# Nanobody contacts on a DUF1653 domain-containing protein

A binder at this site faces mixed chemistry: helices bearing aromatic and aliphatic side chains lie beside polar and charged groups, which are costly to strip of water unless they find a partner. The target is a DUF1653 domain-containing protein from Candidatus Campbellbacteria, and the binder is a 122-residue nanobody. Nothing here is measured; every structure and outcome is a prediction.

Target sequence: MQKLEIVGKPISNIFIALSHLLVDNIHNTENPEDIFGAIILLHQQVKKDILLDGHYRHFKGGEYETVGLGFREKTQEWIVVYRSLYDSKDYPKGTLWGRLEDDFIGFHKSGVRRFVYIGK

Starting nanobody: QVQLVETGGGLVQAGGSLRLSCAASGNIFKLYRMGWYRQAPGKQRELVAAINDLGRTNYADSVQGRFTISRDNAKNAVYLQMNSLTPEDTAVYFCNAKRSILLPISENADYWGQGTQVTVSS

The two are predicted to dock like this:
Amino acid sequence: MQKLEIVGKPISNIFIALSHLLVDNIHNTENPEDIFGAIILLHQQVKKDILLDGHYRHFKGGEYETVGLGFREKTQEWIVVYRSLYDSKDYPKGTLWGRLEDDFIGFHKSGVRRFVYIGK
Amino acid sequence: QVQLVETGGGLVQAGGSLRLSCAASGNIFKLYRMGWYRQAPGKQRELVAAINDLGRTNYADSVQGRFTISRDNAKNAVYLQMNSLTPEDTAVYFCNAKRSILLPISENADYWGQGTQVTVSS
């Protein structure tokens, strides 16, 4: 079974296995709406468990805490909302930021994670 | 892996209608945010319409009220109904899928079809 990490956090194999089980059973059930609903609920819960209520270090050294998930209105893409834990020249501590979910969990072109979970 | 195949393009007279379809491979299409983009010759690709995994939509101002995006999760398909077409709608139309973080089966977050040509004659 493959190990998965998102933002440097290992993801529970139970969530991975449940996701595969639900997908594999979509075509074998008389109630596919129940399977779609279960997948959506699992998806939302895993996002919250992985991304919220945590502190993160950006690869350039800044530290942040996540405050919520939302949508970019124009593109309907998921975003992560987070706030800085430090003062910079242009932005005070606590400034809110939004970033596409893919960018938040993604890698810089140098190959390092853009954000790494560092604890609660 | 997700593969996207667009169909439904073609030549149509101004004022006419077309319906584009995008068939997606893969078992987990319902968790993807889907979008239609278009690119006219010599211009940048632009977003036309988007629909997220919860069914909420958004449209470019230039197509609001004329185009409708929809999805059918049981068929792994997304559609673009295009009404009241004008020559300015002439472009190659691309289907786009953006992956959810829950689904670790692919390293790619973003998938594109090869496009379908729409040509609106005056």
């Amino acid at each position: 079974m493959q190990k998965l990490e998102i933002v440097g956090k290992p993801i529970s194999n139970i969530f991975i296995a449940l996701s595969h089980l639900l997908v594999d059973n979509i075509h074998n059930t008389e109630n596919p709406e129940d399977i779609f609903g279960a997948i959506i609920l699992l998806h939302q819960q895993v996002k919250k468990d992985i991304l919220l209520d945590g502190h993160y270090r950006h690869f350039k050294g800044g530290e942040y805490e996540t405050v919520g998930l939302g949508f970019r209105e124009k593109t309907q893409e998921w975003i992560v909302v987070y706030r800085s834990l430090y003062d910079s020249k242009d932005y005070p501590k606590g400034t809110l930021w939004g970033r596409l979910e893919d960018d938040f969990i993604g890698f810089h072109k140098s190959g390092v994670r853009r954000f790494v979970y560092i604890g609660k | 892996q997700v593969q996207l195949v667009e169909t439904g393009g073609g030549l149509v007279q101004a004022g006419g209608s077309l319906r584009l379809s995008c068939a997606a491979s893969g078992n987990i299409f319902k968790l993807y945010r889907m979008g239609w983009y278009r690119q006219a010759p010599g211009k940048q690709r632009e977003l036309v319409a988007a629909i997220n995994d919860l069914g909420r939509t958004n449209y470019a101002d230039s197509v609001q009220g004329r185009f409708t995006i929809s999805r059918d999760n049981a068929k792994n398909a997304v559609y673009l109904q295009m009404n009241s077409l004008t020559p300015e709608d002439t472009a190659v139309y691309f289907c786009n899928a953006k992956r959810s973080i829950l689904l670790p089966i692919s390293e790619n977050a973003d998938y594109w079809g090869q496009g379908t040509q729409v040509t609106v004659s005056s």

Numbering runs sequentially along each chain, without an antibody scheme. All replacements are in the binder, and each design is compared with its parent, the best design so far.

## The acidic patch and the Phe36 surface

The p.Lys98Pro replacement removes a CDR3 lysine that forms salt bridges with target Glu77 and Asp102. The variant's predicted affinity decreases sharply, and the parent stays. No reliable bound structure emerges. Losing the charge pairing is a likely cause, though proline may also distort the backbone.

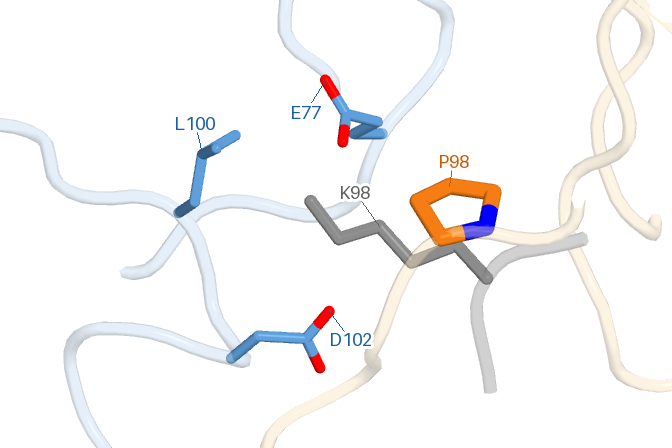
The p.Lys98Pro variant is laid onto the parent's pose near target Glu77, Leu100 and Asp102, with the old side chain gray, the new one orange and target residues blue. The close-ups each come from a single predicted structure, whose polar contacts are dashed; only those that persist from model to model count as bonds in the text.

The binder is altered by p.Lys30His in CDR1, where lysine rests against target Phe36. Its modelled grip tightens, and this design becomes the parent. His30 reaches target Ile39 as well as Phe36, although binder Ile28 loses target Val23 and binder Leu31 loses Ile39. A largely uncharged side chain probably suits this nonpolar surface better.

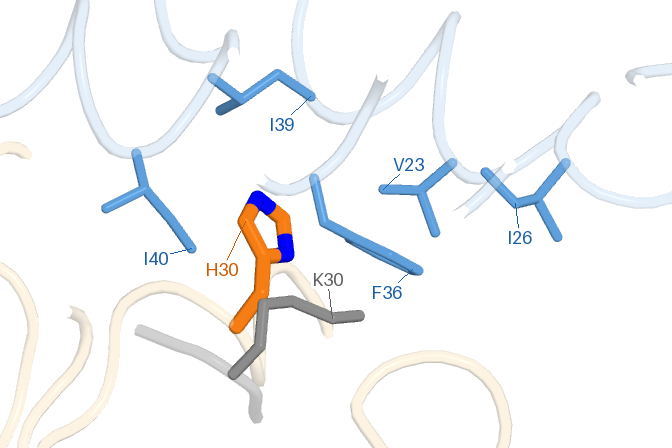
The p.Lys30His replacement is shown with target Phe36, Ile39 and Ile40.

In p.Arg56His/p.Leu103Arg, the outgoing CDR2 arginine lies against target Gln76, and the CDR3 leucine grazes target Leu4. This design is predicted to outbind the parent, and both replacements carry forward. His56 only brushes target Phe71 and Gln76, while Arg103 forms a salt bridge with target Asp102. That pairing may help, but neither replacement is tested alone.

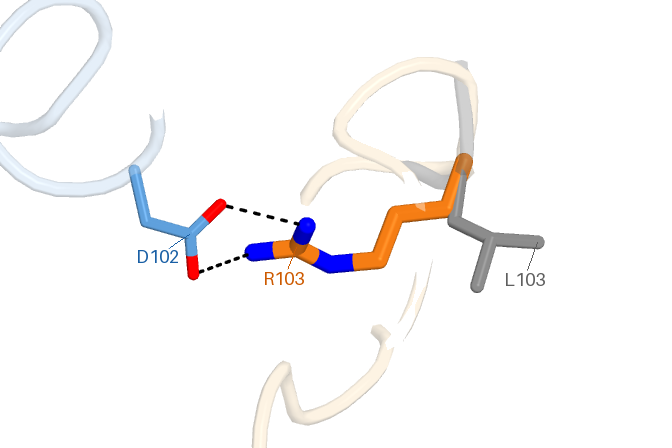
The p.Leu103Arg replacement is shown with target Asp102.

## Around Thr75 and along the CDR1-facing helices

The p.Ala50Asn replacement changes a CDR2 alanine that sits against target Thr75 and Gln76. Computed affinity falls steeply, so alanine stays. The variant cannot be placed confidently on the target; a space that fits a methyl group may be too tight for an amide.

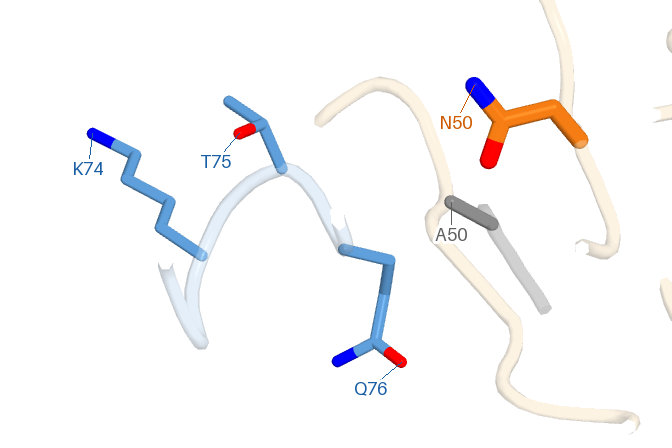
The p.Ala50Asn replacement is shown with target Lys74, Thr75 and Gln76.

With p.Asn27Pro, the binder changes at a CDR1 asparagine that, in the parent, touches target His20 and hydrogen-bonds to Asp24. Its predicted grip stays about as it was, and the parent is retained. Pro27 keeps the His20 contact without the hydrogen bond, and binder Ala109 gains contact with target Asp102. The bond may be worth little because water can substitute for it.

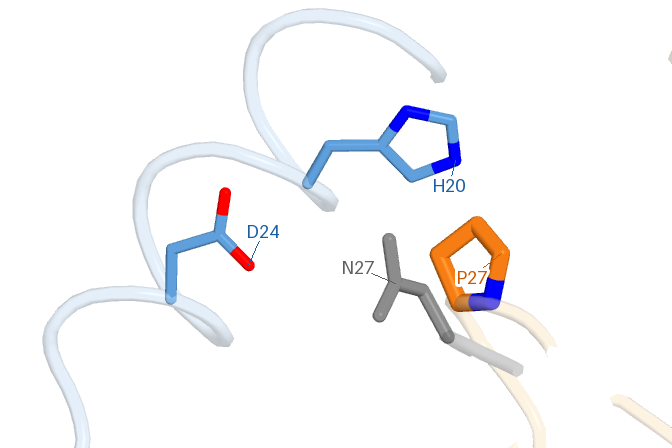
The p.Asn27Pro replacement is shown with target His20 and Asp24.

The p.His30Val design replaces the histidine lying on target Phe36 and Ile39. It outbinds the parent in the prediction and takes its place. Val30 keeps those contacts and adds target Ile40, while binder Leu31 trades Ile40 for Ile39. Binder Ile28 and Pro104 also pick up target Ile16 and Leu4, respectively. A compact, branched hydrocarbon seems to fit this hydrophobic patch and let its neighbours settle.

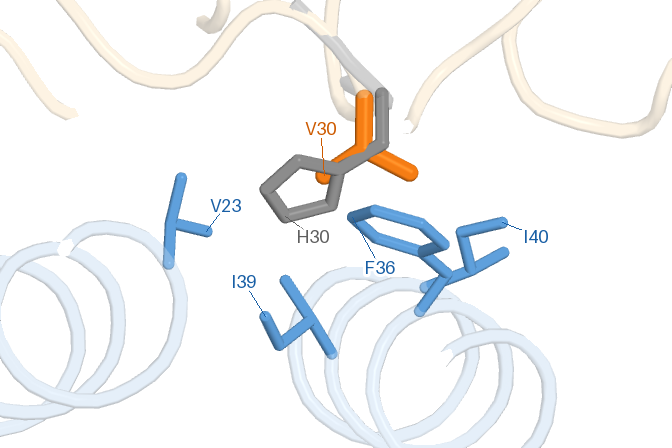
The p.His30Val replacement is shown with target Val23, Phe36, Ile39 and Ile40.

## Where CDR3 and its neighbouring loops meet the target

In CDR3, p.Ile101Arg replaces an isoleucine nestled among target Lys47, Leu51, Glu101, Asp102 and Ile105. Predicted affinity decreases greatly, and the parent stands. Arg101 finds no stable partner. Binder Arg33 and Leu102 gain contacts, but CDR1 loses those with target Phe15, Ile16 and Ser19. Despite the nearby acids, this spot apparently calls for nonpolar packing.

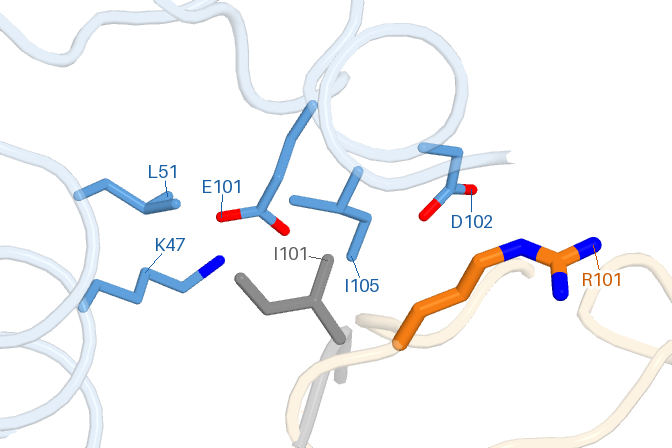
The p.Ile101Arg replacement is shown with target Lys47, Leu51, Glu101, Asp102 and Ile105.

The binder is altered by p.Leu102Glu, at a leucine contacting target Phe15, Ile16, His43 and Val46. Its modelled grip loosens severely, so leucine is kept. No dependable pose results, plausibly because burying a carboxylate in a mostly hydrophobic pocket is costly.

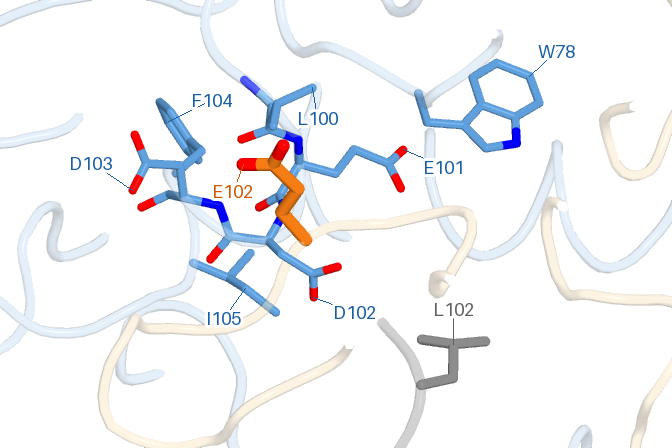
The p.Leu102Glu variant is laid onto the parent's pose, with target residues including Trp78, Leu100, Glu101 and Asp102 drawn.

The p.Ile28Pro/p.Asn52Tyr design spans two loops. In CDR1, Ile28 touches target Ile16, Ser19 and His20; in CDR2, Asn52 lies against target Phe71 and hydrogen-bonds to Gln76. The design is predicted to underperform the parent by far and is dropped. Its placement is uncertain. Proline could bend CDR1 and tyrosine could crowd CDR2, but their effects cannot be separated.

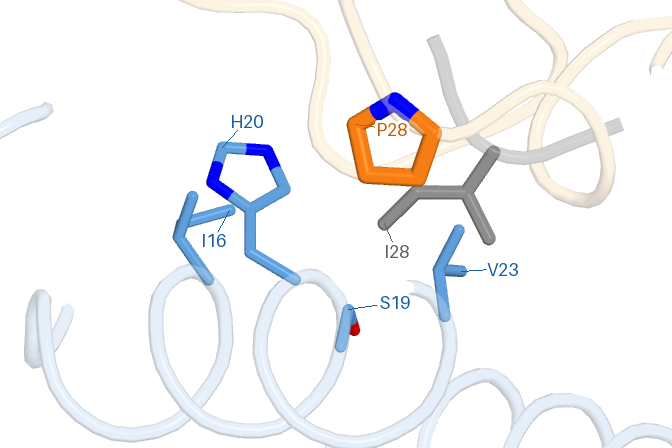
The p.Ile28Pro replacement is shown with target Ile16, Ser19, His20 and Val23.

In p.Lys98Tyr/p.Ser100Glu, the outgoing lysine pairs with target Glu77, and the serine hydrogen-bonds to target His43. Computed affinity drops heavily, and neither replacement is kept. The model offers no trustworthy complex. Disrupting either polar interaction could account for this, as could the added bulk.

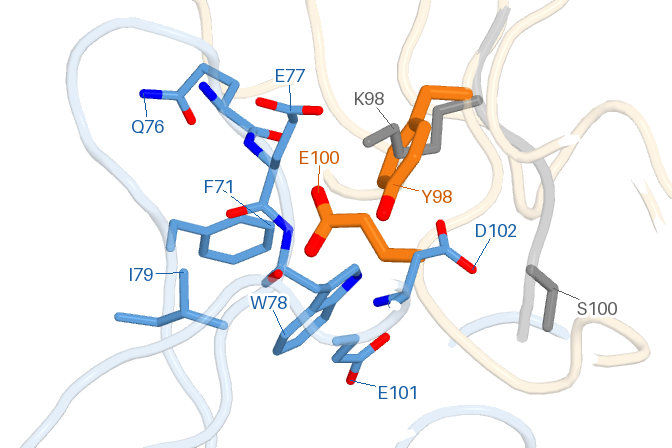
The p.Lys98Tyr/p.Ser100Glu variant is laid onto the parent's pose, with target residues including Gln76, Glu77, Trp78 and Asp102 drawn.

## The Gln76 edge and the Phe36 helix

The binder receives p.Ile51Val at a CDR2 residue that only skims target Gln76. Its predicted grip loosens, and isoleucine stays. Val51 skims Gln76 too, and binder Asn27 gains contact with target His20, so the contacts do not explain the loss.

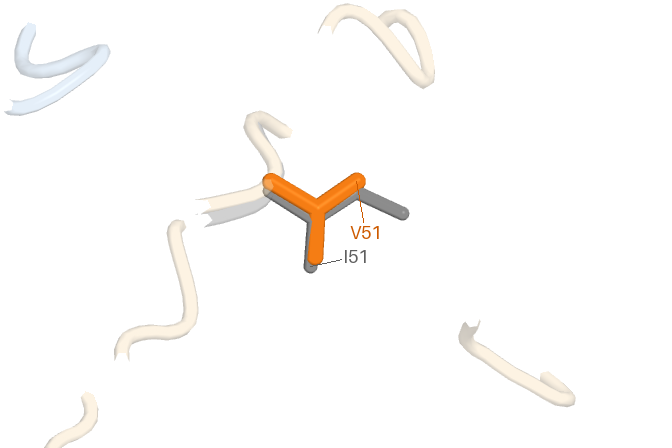
The p.Ile51Val replacement is shown with no target residue near enough to draw.

The p.Val30Arg design replaces the valine seated on target Phe36, Ile39 and Ile40. It falls far short of the parent in computed binding and is set aside. Arg30 retains only Phe36, and binder Ile28 and Leu31 lose contacts with target Phe15, Ile16 and Ser19. Taken with lysine, histidine and valine, this suggests that long, charged side chains fit the patch poorly.

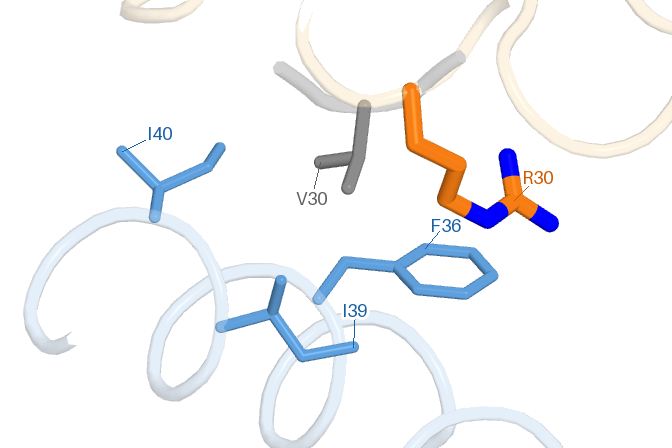
The p.Val30Arg replacement is shown with target Phe36, Ile39 and Ile40.

## CDR3 at the acids and the Val46 pocket

The p.Ala109Asn replacement changes a CDR3 alanine in marginal contact with target Asp102. The variant's expected affinity decreases, leaving the parent in place. Asn109 hydrogen-bonds to Asp102, and binder Asn27 and Arg33 gain contacts, but binder Ile28 and Ser100 lose packing against target Ile16 and His43, respectively. The new bond may not repay those losses and the cost of shedding water.

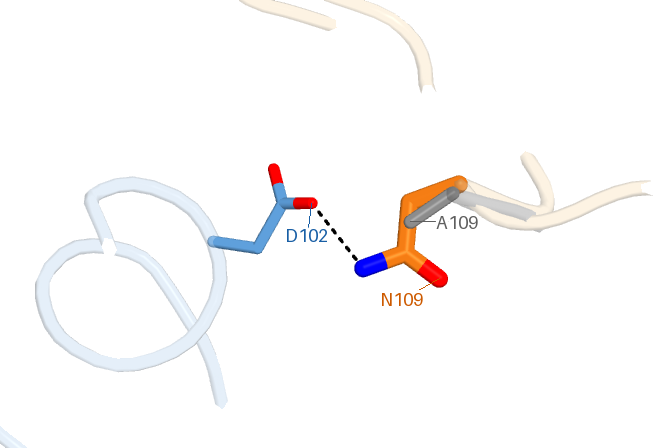
The p.Ala109Asn replacement is shown with target Asp102.

The binder is altered by p.Lys98Glu, at the lysine salt-bridged to target Glu77. Its modelled grip loosens drastically, and lysine is retained. No convincing bound arrangement appears. Repulsion between carboxylates is plausible, and every variant tried here lacks the positive charge, which points to the salt bridge as important.

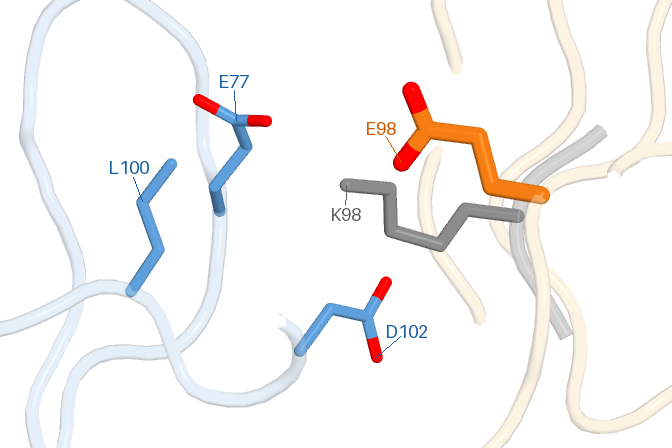
The p.Lys98Glu variant is laid onto the parent's pose near target Glu77, Leu100 and Asp102.

In p.Leu102Val/p.Pro104Phe, the original leucine sits among target Phe15, Ile16, His43 and Val46, and the proline touches target Leu4. The design is predicted to underperform the parent badly and is not kept. Val102 contacts target Ile6 instead, while Phe104 stays on Leu4. Binder Arg103 loses its salt bridge, and binder Ile28 and Ser100 lose some packing. Valine may be too short for the pocket, or the loop may depend on proline's rigidity.

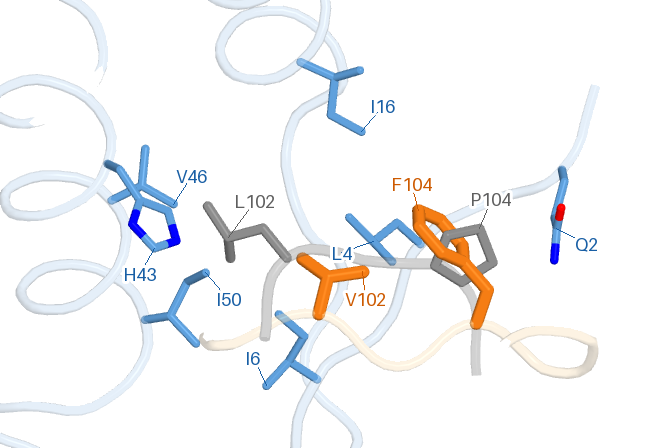
The p.Leu102Val/p.Pro104Phe replacements are shown with target residues including Leu4, Ile6, Ile16, His43 and Val46.

## CDR1 at Ile16 and Glu77

The p.Ile28Ser replacement changes the isoleucine lying along target Ile16, Ser19 and His20. Predicted affinity decreases, and the parent remains. Ser28 merely brushes target His20 and Val23. Binder Asn27 gains Val23, but binder Leu31 and Leu102 both lose target Phe15. Isoleucine's bulk probably helps seat the loops against this helix.

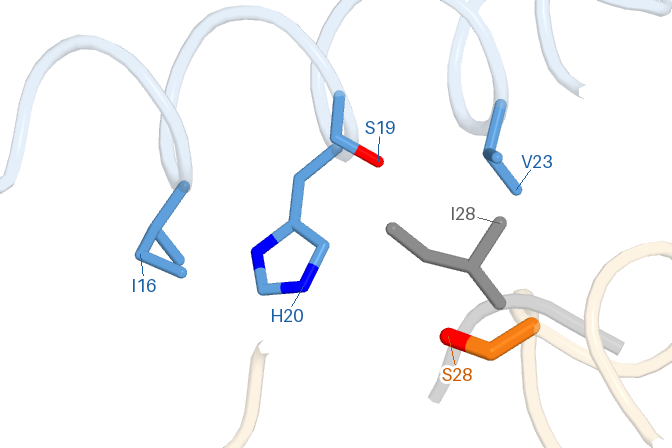
The p.Ile28Ser replacement is shown with target Ile16, Ser19, His20 and Val23.

With p.Arg33Glu, the binder changes at an arginine that hydrogen-bonds to the backbone of target Thr75 and rests against Glu77. Its computed grip is greatly loosened, so arginine stays. The bound position becomes uncertain. Glutamate cannot donate that hydrogen bond and probably repels Glu77.

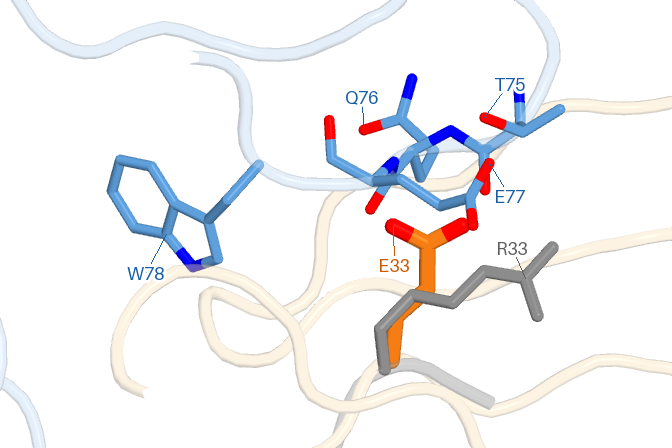
The p.Arg33Glu variant is laid onto the parent's pose near target Thr75, Gln76, Glu77 and Trp78.

## The whole interface

The best design overall is p.Lys30Val/p.Arg56His/p.Leu103Arg. It is predicted to bind far better than the starting nanobody, and its interface is modelled with confidence.

Final nanobody: QVQLVETGGGLVQAGGSLRLSCAASGNIFVLYRMGWYRQAPGKQRELVAAINDLGHTNYADSVQGRFTISRDNAKNAVYLQMNSLTPEDTAVYFCNAKRSILRPISENADYWGQGTQVTVSS

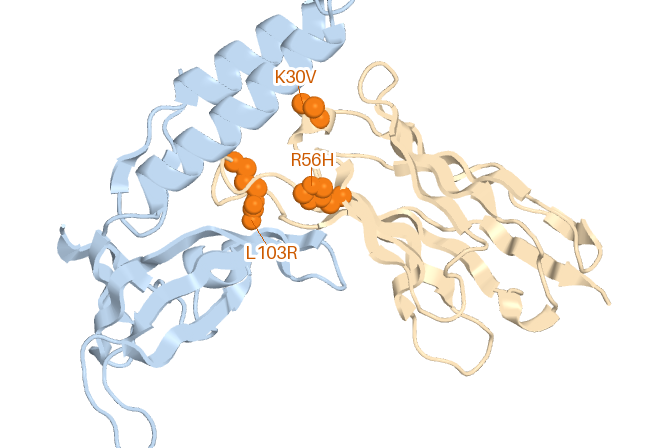
The final complex is shown with the target pale blue, the binder pale orange and the side chains that differ from the start as orange spheres.

Against the target's helices, the predictions favor hydrophobic binder side chains: compact Val30 on the Phe36 patch, Ile28 along the Ile16 helix, and Ile101 and Leu102 in CDR3. Near the target's acids they favor positive charge, with binder Arg33 and Lys98 beside Glu77 and, less certainly, binder Arg103 beside Asp102. In CDR2 they favor a small Ala50 and keeping Ile51. Binder Asn52 and Ser100 supply hydrogen bonds, though neither is tested alone.

The predictions argue against charge at binder positions 30, 101 and 102, acids at 33 and 98, a larger polar residue at 50 and a small polar one at 28. They also caution against adding a hydrogen bond at the rim when existing packing is lost in exchange.